Client: The target is an antibiotic biosynthesis monooxygenase from Pseudomonadota: MIEGLGFCVLYRARVHPDKESKYVAAWSRLTLRLRAERGALGSRLHRGGDGLWYAYAQWPSEEARAAAFRLPSVDPAAEAEVVDSIIEYFPEIHLDPVEDHLVPITSPLTM

The starting nanobody is: QVQLQESGGGLVQAGGSLRLSCAASGNIEDFYLMGWYRQAPGKEREFVAAITRGGNSNYADSVKGRFTISRDNAKNTVYLQMNSLKPEDTAVYYCASLSDDYWGQGTQVTVSS

Consultant: Every structure and binding effect discussed here is predicted by computation, not measured.

Client: Numbering sequentially along each chain, what does D101->S in the binder's CDR3 do?

Consultant: Predicted binding is essentially unchanged. D101 rests against target P91, whereas serine hydrogen-bonds to the backbone of target E92. The exchange appears even, so the starting design remains the template, meaning the best design so far, on which each trial is built.

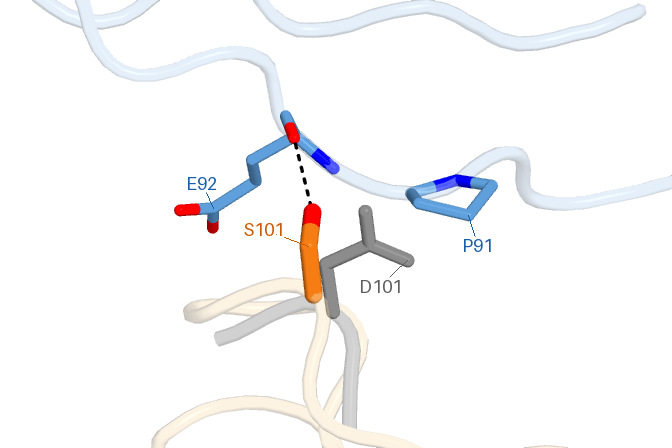
D101->S beside target P91 and E92, with the old side chain gray, the new one orange and target residues blue. Only one of the repeated predictions is pictured each time, with dashes for its possible hydrogen bonds; only those that persist from model to model count as bonds in the text.

Client: What about reversing the charge next door with D100->K?

Consultant: Predicted affinity holds steady. The aspartate only grazes target H94, and lysine only grazes target E62. Neither forms a salt bridge, which may be why the sign of the charge matters little. We keep D100.

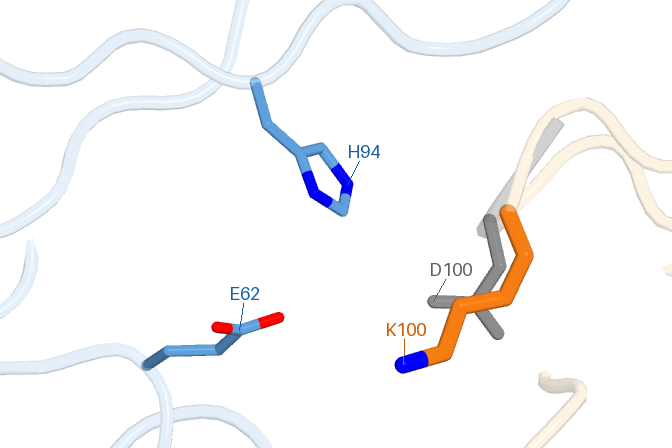
D100->K with target E62 and H94.

Client: And Y32->R in CDR1?

Consultant: The model finds it about as likely to bind as the template. Y32 lies against target R65 and F69. Arginine keeps the F69 contact and forms a salt bridge with target E92, but brings its positive charge close to R65. Binder T52 also loses its hydrogen bond to target E79. Gains and losses seem to cancel, and Y32 stays.

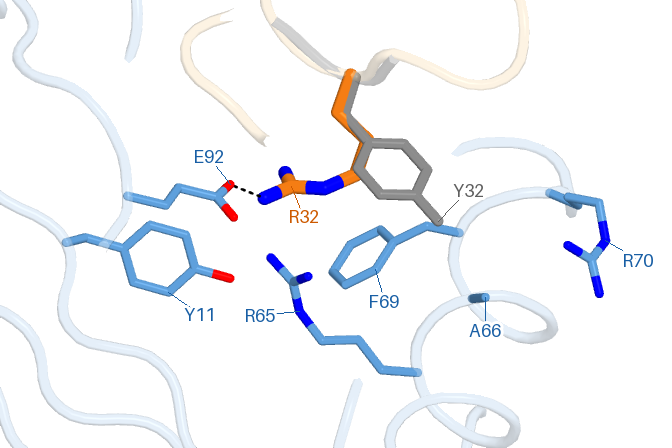
Y32->R among target R65, F69, E92 and their neighbors.

Client: How does Y32->V compare?

Consultant: Predicted affinity is lower, so it is dropped. Valine touches target F69 but not R65. The binder also loses the salt bridge from D30 to target R70, the T52 bond to target E79 and the D101 contact with target P91. Since tyrosine and arginine both serve, this position probably needs a long side chain.

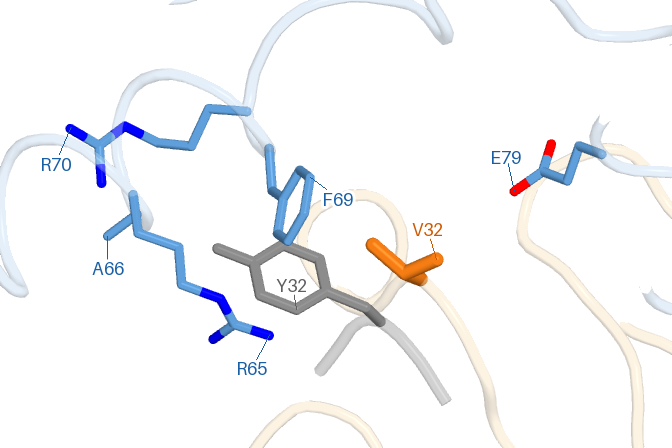
Y32->V near target R65, F69, R70 and E79.

Client: What does S99->F do in CDR3?

Consultant: It leaves predicted binding about the same. S99 makes a backbone hydrogen bond to target H94. Phenylalanine instead nestles against target Y11, R65 and F69, with a backbone bond to R65. Binder Y32 gains a hydrogen bond to target E79, but binder N58 loses its bond to target V83, and D101 leaves target P91. The added packing brings no net benefit, so S99 stays.

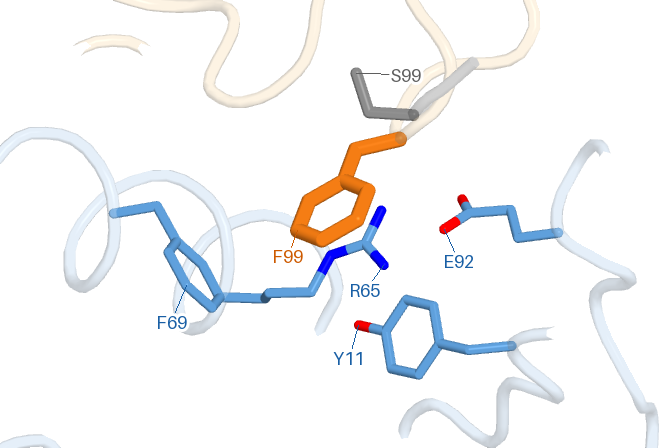
S99->F with target Y11, R65, F69 and E92.

Client: What happens with N58->D in CDR2?

Consultant: Predicted affinity falls sharply, and we discard it. N58 hydrogen-bonds to the backbone of target V83 and I86 and leans on target Y89. The variant has no reliable modelled pose, so the cause is an inference: aspartate cannot donate hydrogen bonds as the amide does, and its charge would face backbone carbonyls and nonpolar side chains.

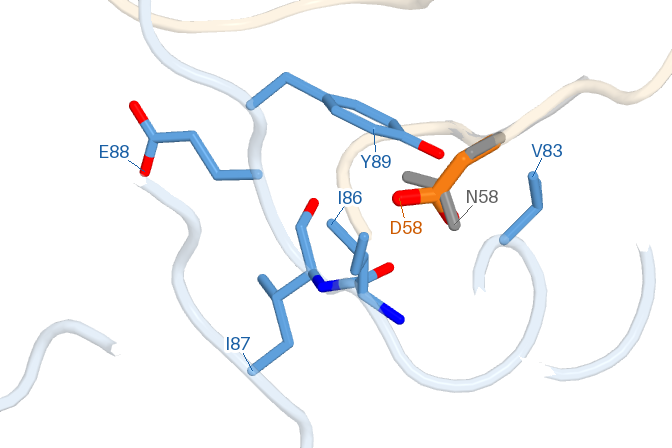
N58->D laid onto the earlier design's pose, near target V83, I86 and Y89.

Client: And its neighbor, Y59->R?

Consultant: There is no appreciable change in predicted affinity. Neither side chain makes lasting contact with the target, which plausibly explains the indifference. The template stands.

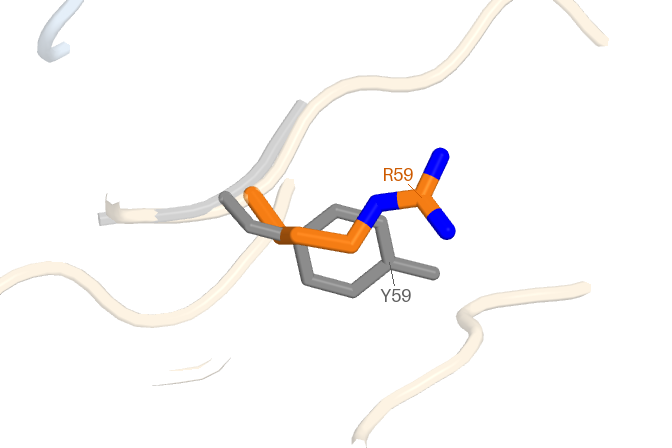
Y59->R, with no target residue close enough to be drawn.

Client: What about L33->Y in CDR1?

Consultant: It is predicted to destabilize the complex. L33 sits against target Y89, while tyrosine makes no consistent target contact. Binder Y32 gains a hydrogen bond to target E79, evidently too little to compensate. The larger ring may not fit where leucine does, so L33 stays.

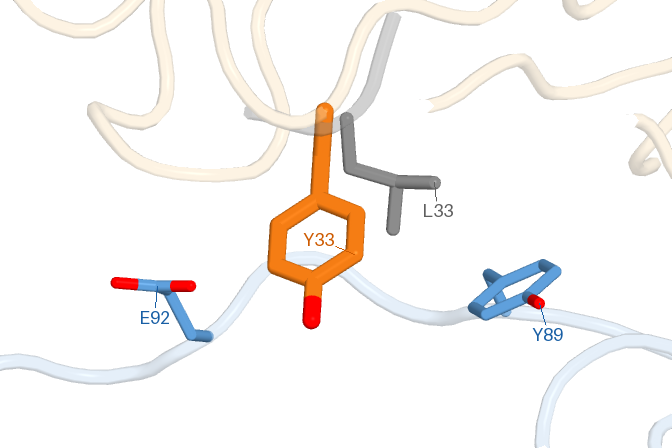
L33->Y with target Y89 and E92.

Client: How does A50->Y in CDR2 fare?

Consultant: By the model, it is far less likely to bind. A50 touches target Y89 with just a methyl group, and the tyrosine variant cannot be placed on the target with confidence. A ring here probably takes up room that Y89 needs. We keep alanine.

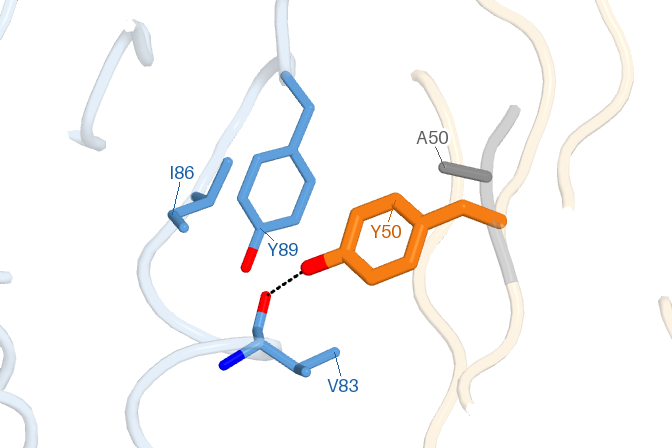
A50->Y near target V83, I86 and Y89.

Client: What if CDR2 loses a side chain, with N56->G?

Consultant: Predicted binding hardly moves. N56 lies against target A80 and V83, and glycine merely brushes A80. Nearby, binder T52 reaches target V83, G54 makes a backbone bond to target E79, and R53 shifts its packing from target R70 to F69. In the framework, Y37 loses its bond to target Y89 and F47 its contact with target E88. The rearrangement looks balanced, and N56 stays.

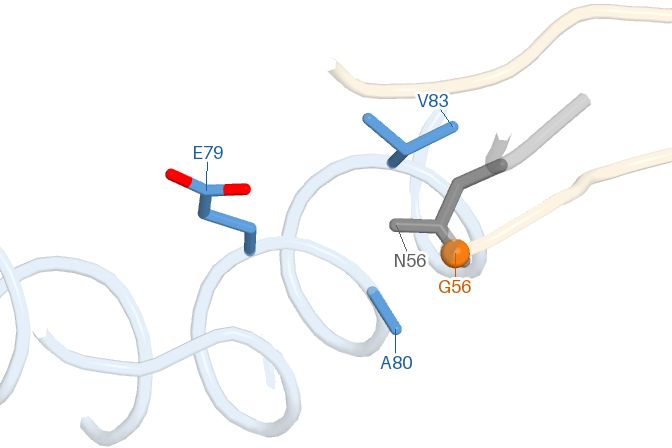
N56->G with target E79, A80 and V83.

Client: What does N58->S give?

Consultant: Predicted affinity is much higher, and this becomes the template. Serine keeps the hydrogen bond to the backbone of target I86 and the contact with Y89, while asparagine's bond to target V83 gives way to packing. Those modest changes do not fully explain so large a gain. Considering aspartate too, a small, neutral hydrogen-bond donor seems to fit best.

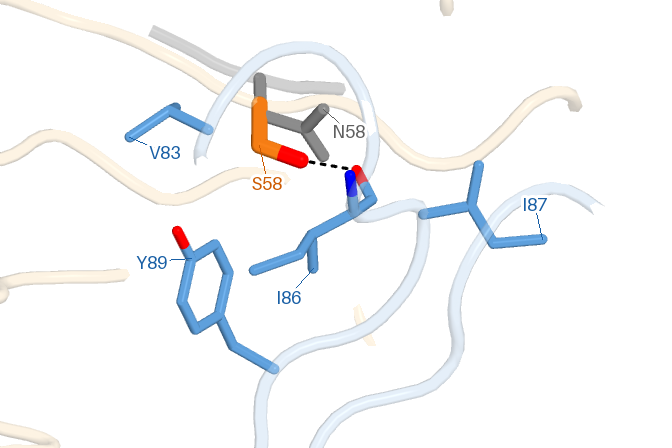
N58->S with target V83, I86, I87 and Y89.

Client: On that template, what does L98->D do in CDR3?

Consultant: Predicted binding is greatly reduced, so it is set aside. L98 fits against target Y89 and P91, and its backbone hydrogen-bonds to that of target E92. No dependable pose emerges for aspartate. Presumably a short, charged group suits those rings poorly, especially beside the acidic E92.

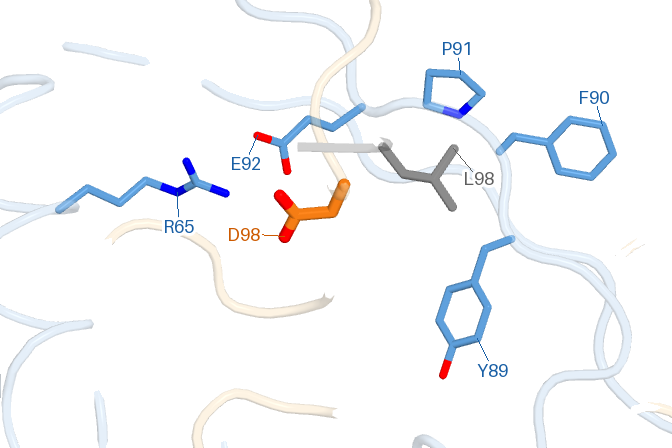
L98->D near target Y89, P91 and E92.

Client: And L98->T?

Consultant: Predicted affinity falls, and we keep leucine. Threonine contacts target E92 and H94 instead of Y89 and P91, and the backbone bond to E92 disappears. Binder R53 gains contact with target F69, but S99 loses its bond to target H94 and D101 its contact with target P91. Threonine may be too short and polar to hold CDR3 in place.

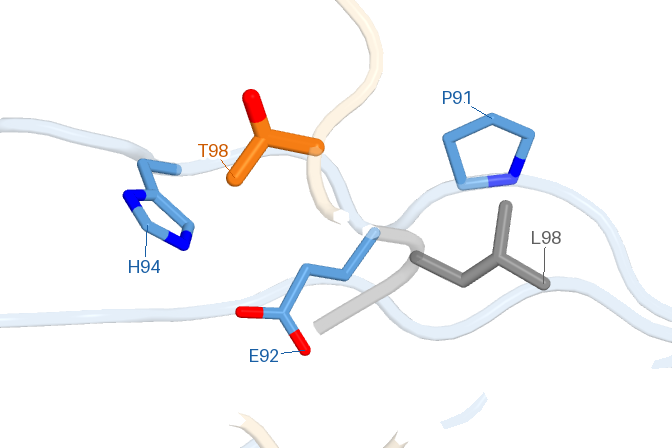
L98->T with target P91, E92 and H94, the old binder laid onto the new pose.

Client: What about the larger L98->F?

Consultant: The mutation is predicted to destabilize the complex, so it is not kept. Phenylalanine retains the contact with target Y89 and the backbone bond to E92, but misses P91. Binder Y32 gains a bond to target E79, while R53 loses its packing against target R70. Hydrophobicity alone seems insufficient, as leucine's shape lets it meet both rings.

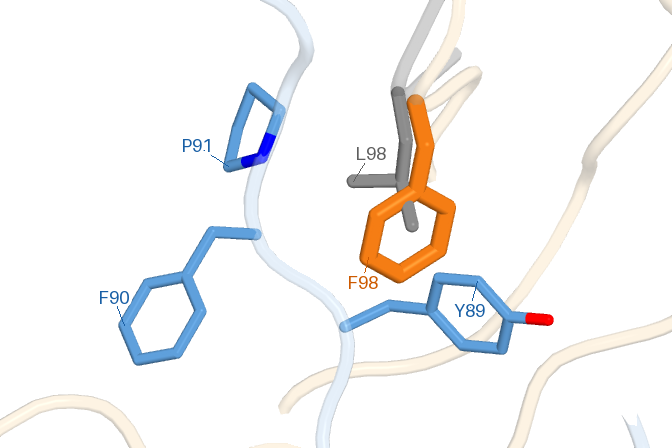
L98->F with target Y89, F90 and P91.

Client: How does N56->D turn out?

Consultant: Predicted binding is effectively unchanged. In this template, N56 hydrogen-bonds to target E79 besides touching A80 and V83. Aspartate keeps the packing but replaces that bond with a like charge near E79, and binder T52 loses its E79 bond too. The contacts do not explain why this costs so little. N56 stays.

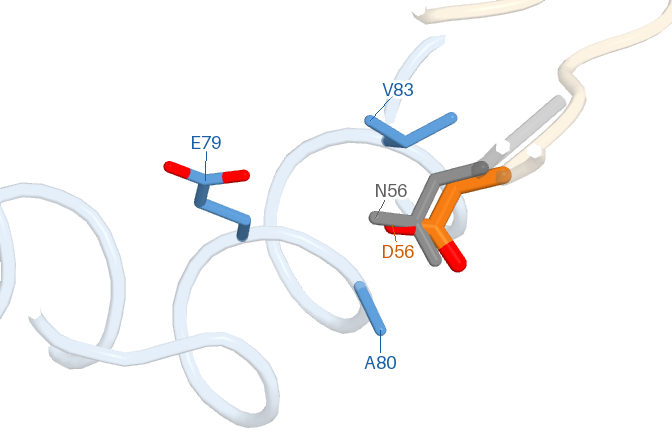
N56->D with target E79, A80 and V83.

Client: What about D100->G in CDR3?

Consultant: Predicted affinity rises, and the mutation joins S58 in the template. Aspartate skims target H94, and glycine only skims E92 and H94. The larger changes are elsewhere: binder I28 now meets target R70 and binder E29 meets target A66 and F69, while R53 gives up its packing against R70. Lysine brought no gain earlier, so glycine's flexibility may matter more than removing the acid, perhaps letting the binder settle differently.

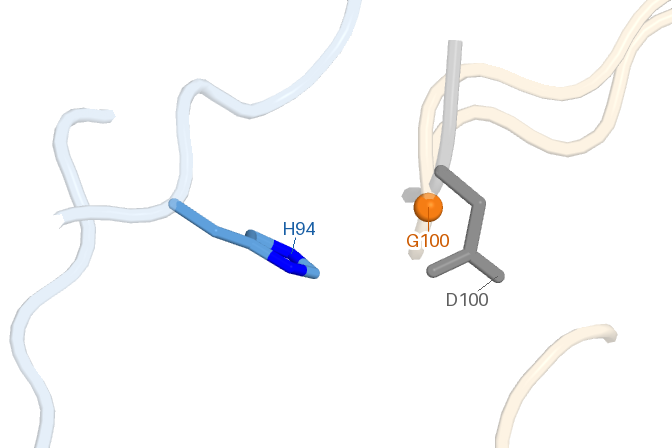
D100->G beside target H94.

Client: With that in place, what does L98->N do?

Consultant: Predicted affinity drops steeply, and L98 stays. Asparagine loses leucine's hold on target Y89, P91 and E92, making only glancing contact with R65, F69 and E92. Binder D30, Y37 and T52 gain packing against target R70, Y89 and V83 respectively, but the new contacts of I28 and E29 vanish. Although close to leucine in size, asparagine is probably too polar.

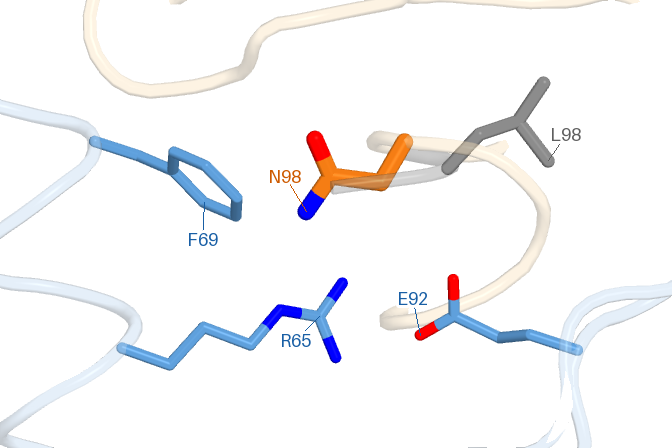
L98->N with target R65, F69 and E92, the old binder laid onto the new pose.

Client: And N56->I?

Consultant: The model makes it much less likely to bind, so it is dropped. Isoleucine touches target E79, A80 and V83 but cannot hydrogen-bond to E79. Binder S58 also loses its contact with target Y89 and a bond to the V83 backbone that it makes in this template. Glycine and aspartate were tolerated without the E79 bond, so the likelier problem is branched bulk displacing CDR2.

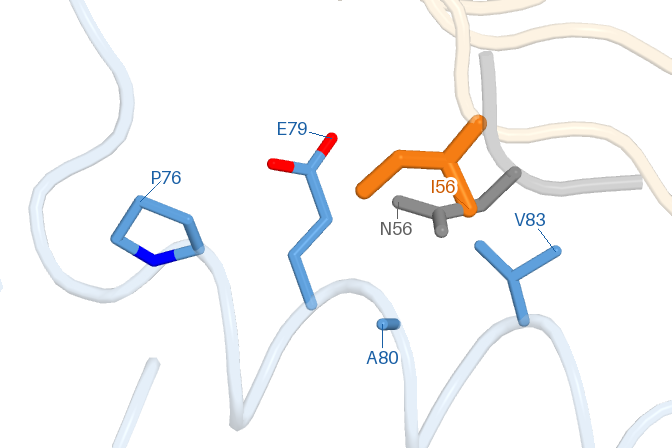
N56->I with target P76, E79, A80 and V83.

Client: Which design is best overall?

Consultant: The one carrying N58->S and D100->G. Its predicted affinity is much higher than at the start, and its interface is modelled with confidence. Its sequence is: QVQLQESGGGLVQAGGSLRLSCAASGNIEDFYLMGWYRQAPGKEREFVAAITRGGNSSYADSVKGRFTISRDNAKNTVYLQMNSLKPEDTAVYYCASLSGDYWGQGTQVTVSS

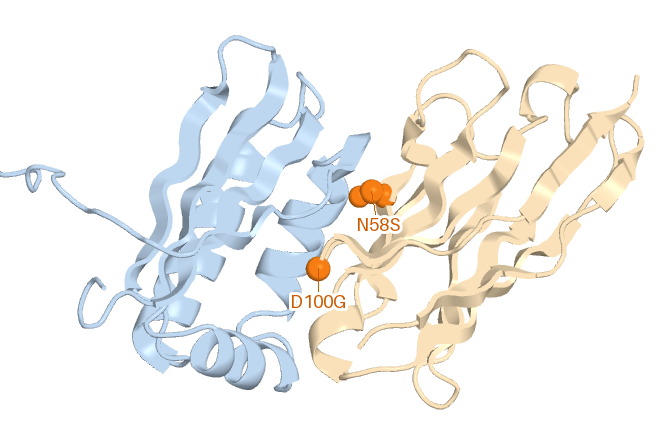
The final complex, with the target pale blue, the binder pale orange and the side chains that differ from the start as orange spheres.

Client: So what does this target want from a binder?

Consultant: The predictions favor a close fit around target Y89, which meets binder L33, F47, A50, S58 and L98, while binder Y37 hydrogen-bonds to its backbone. They prefer leucine at 33 and 98, a tiny side chain at 50 and a small, neutral donor at 58 for the backbone of target V83 and I86. In CDR3, they favor glycine at 100, with L98 and S99 making backbone bonds to target E92 and H94.

On the helical side, they favor a long side chain at binder 32 against target F69, and a compact residue or glycine at 56. In the best design, binder Y32, T52 and N56 hydrogen-bond to target E79, and binder E29 pairs with target R70. Binder positions 59, 99 and 101 tolerate the mutations tried. The predictions argue against aromatic rings at 33, 50 or 98, aspartate at 58, polar residues at 98, valine at 32 and branched bulk at 56.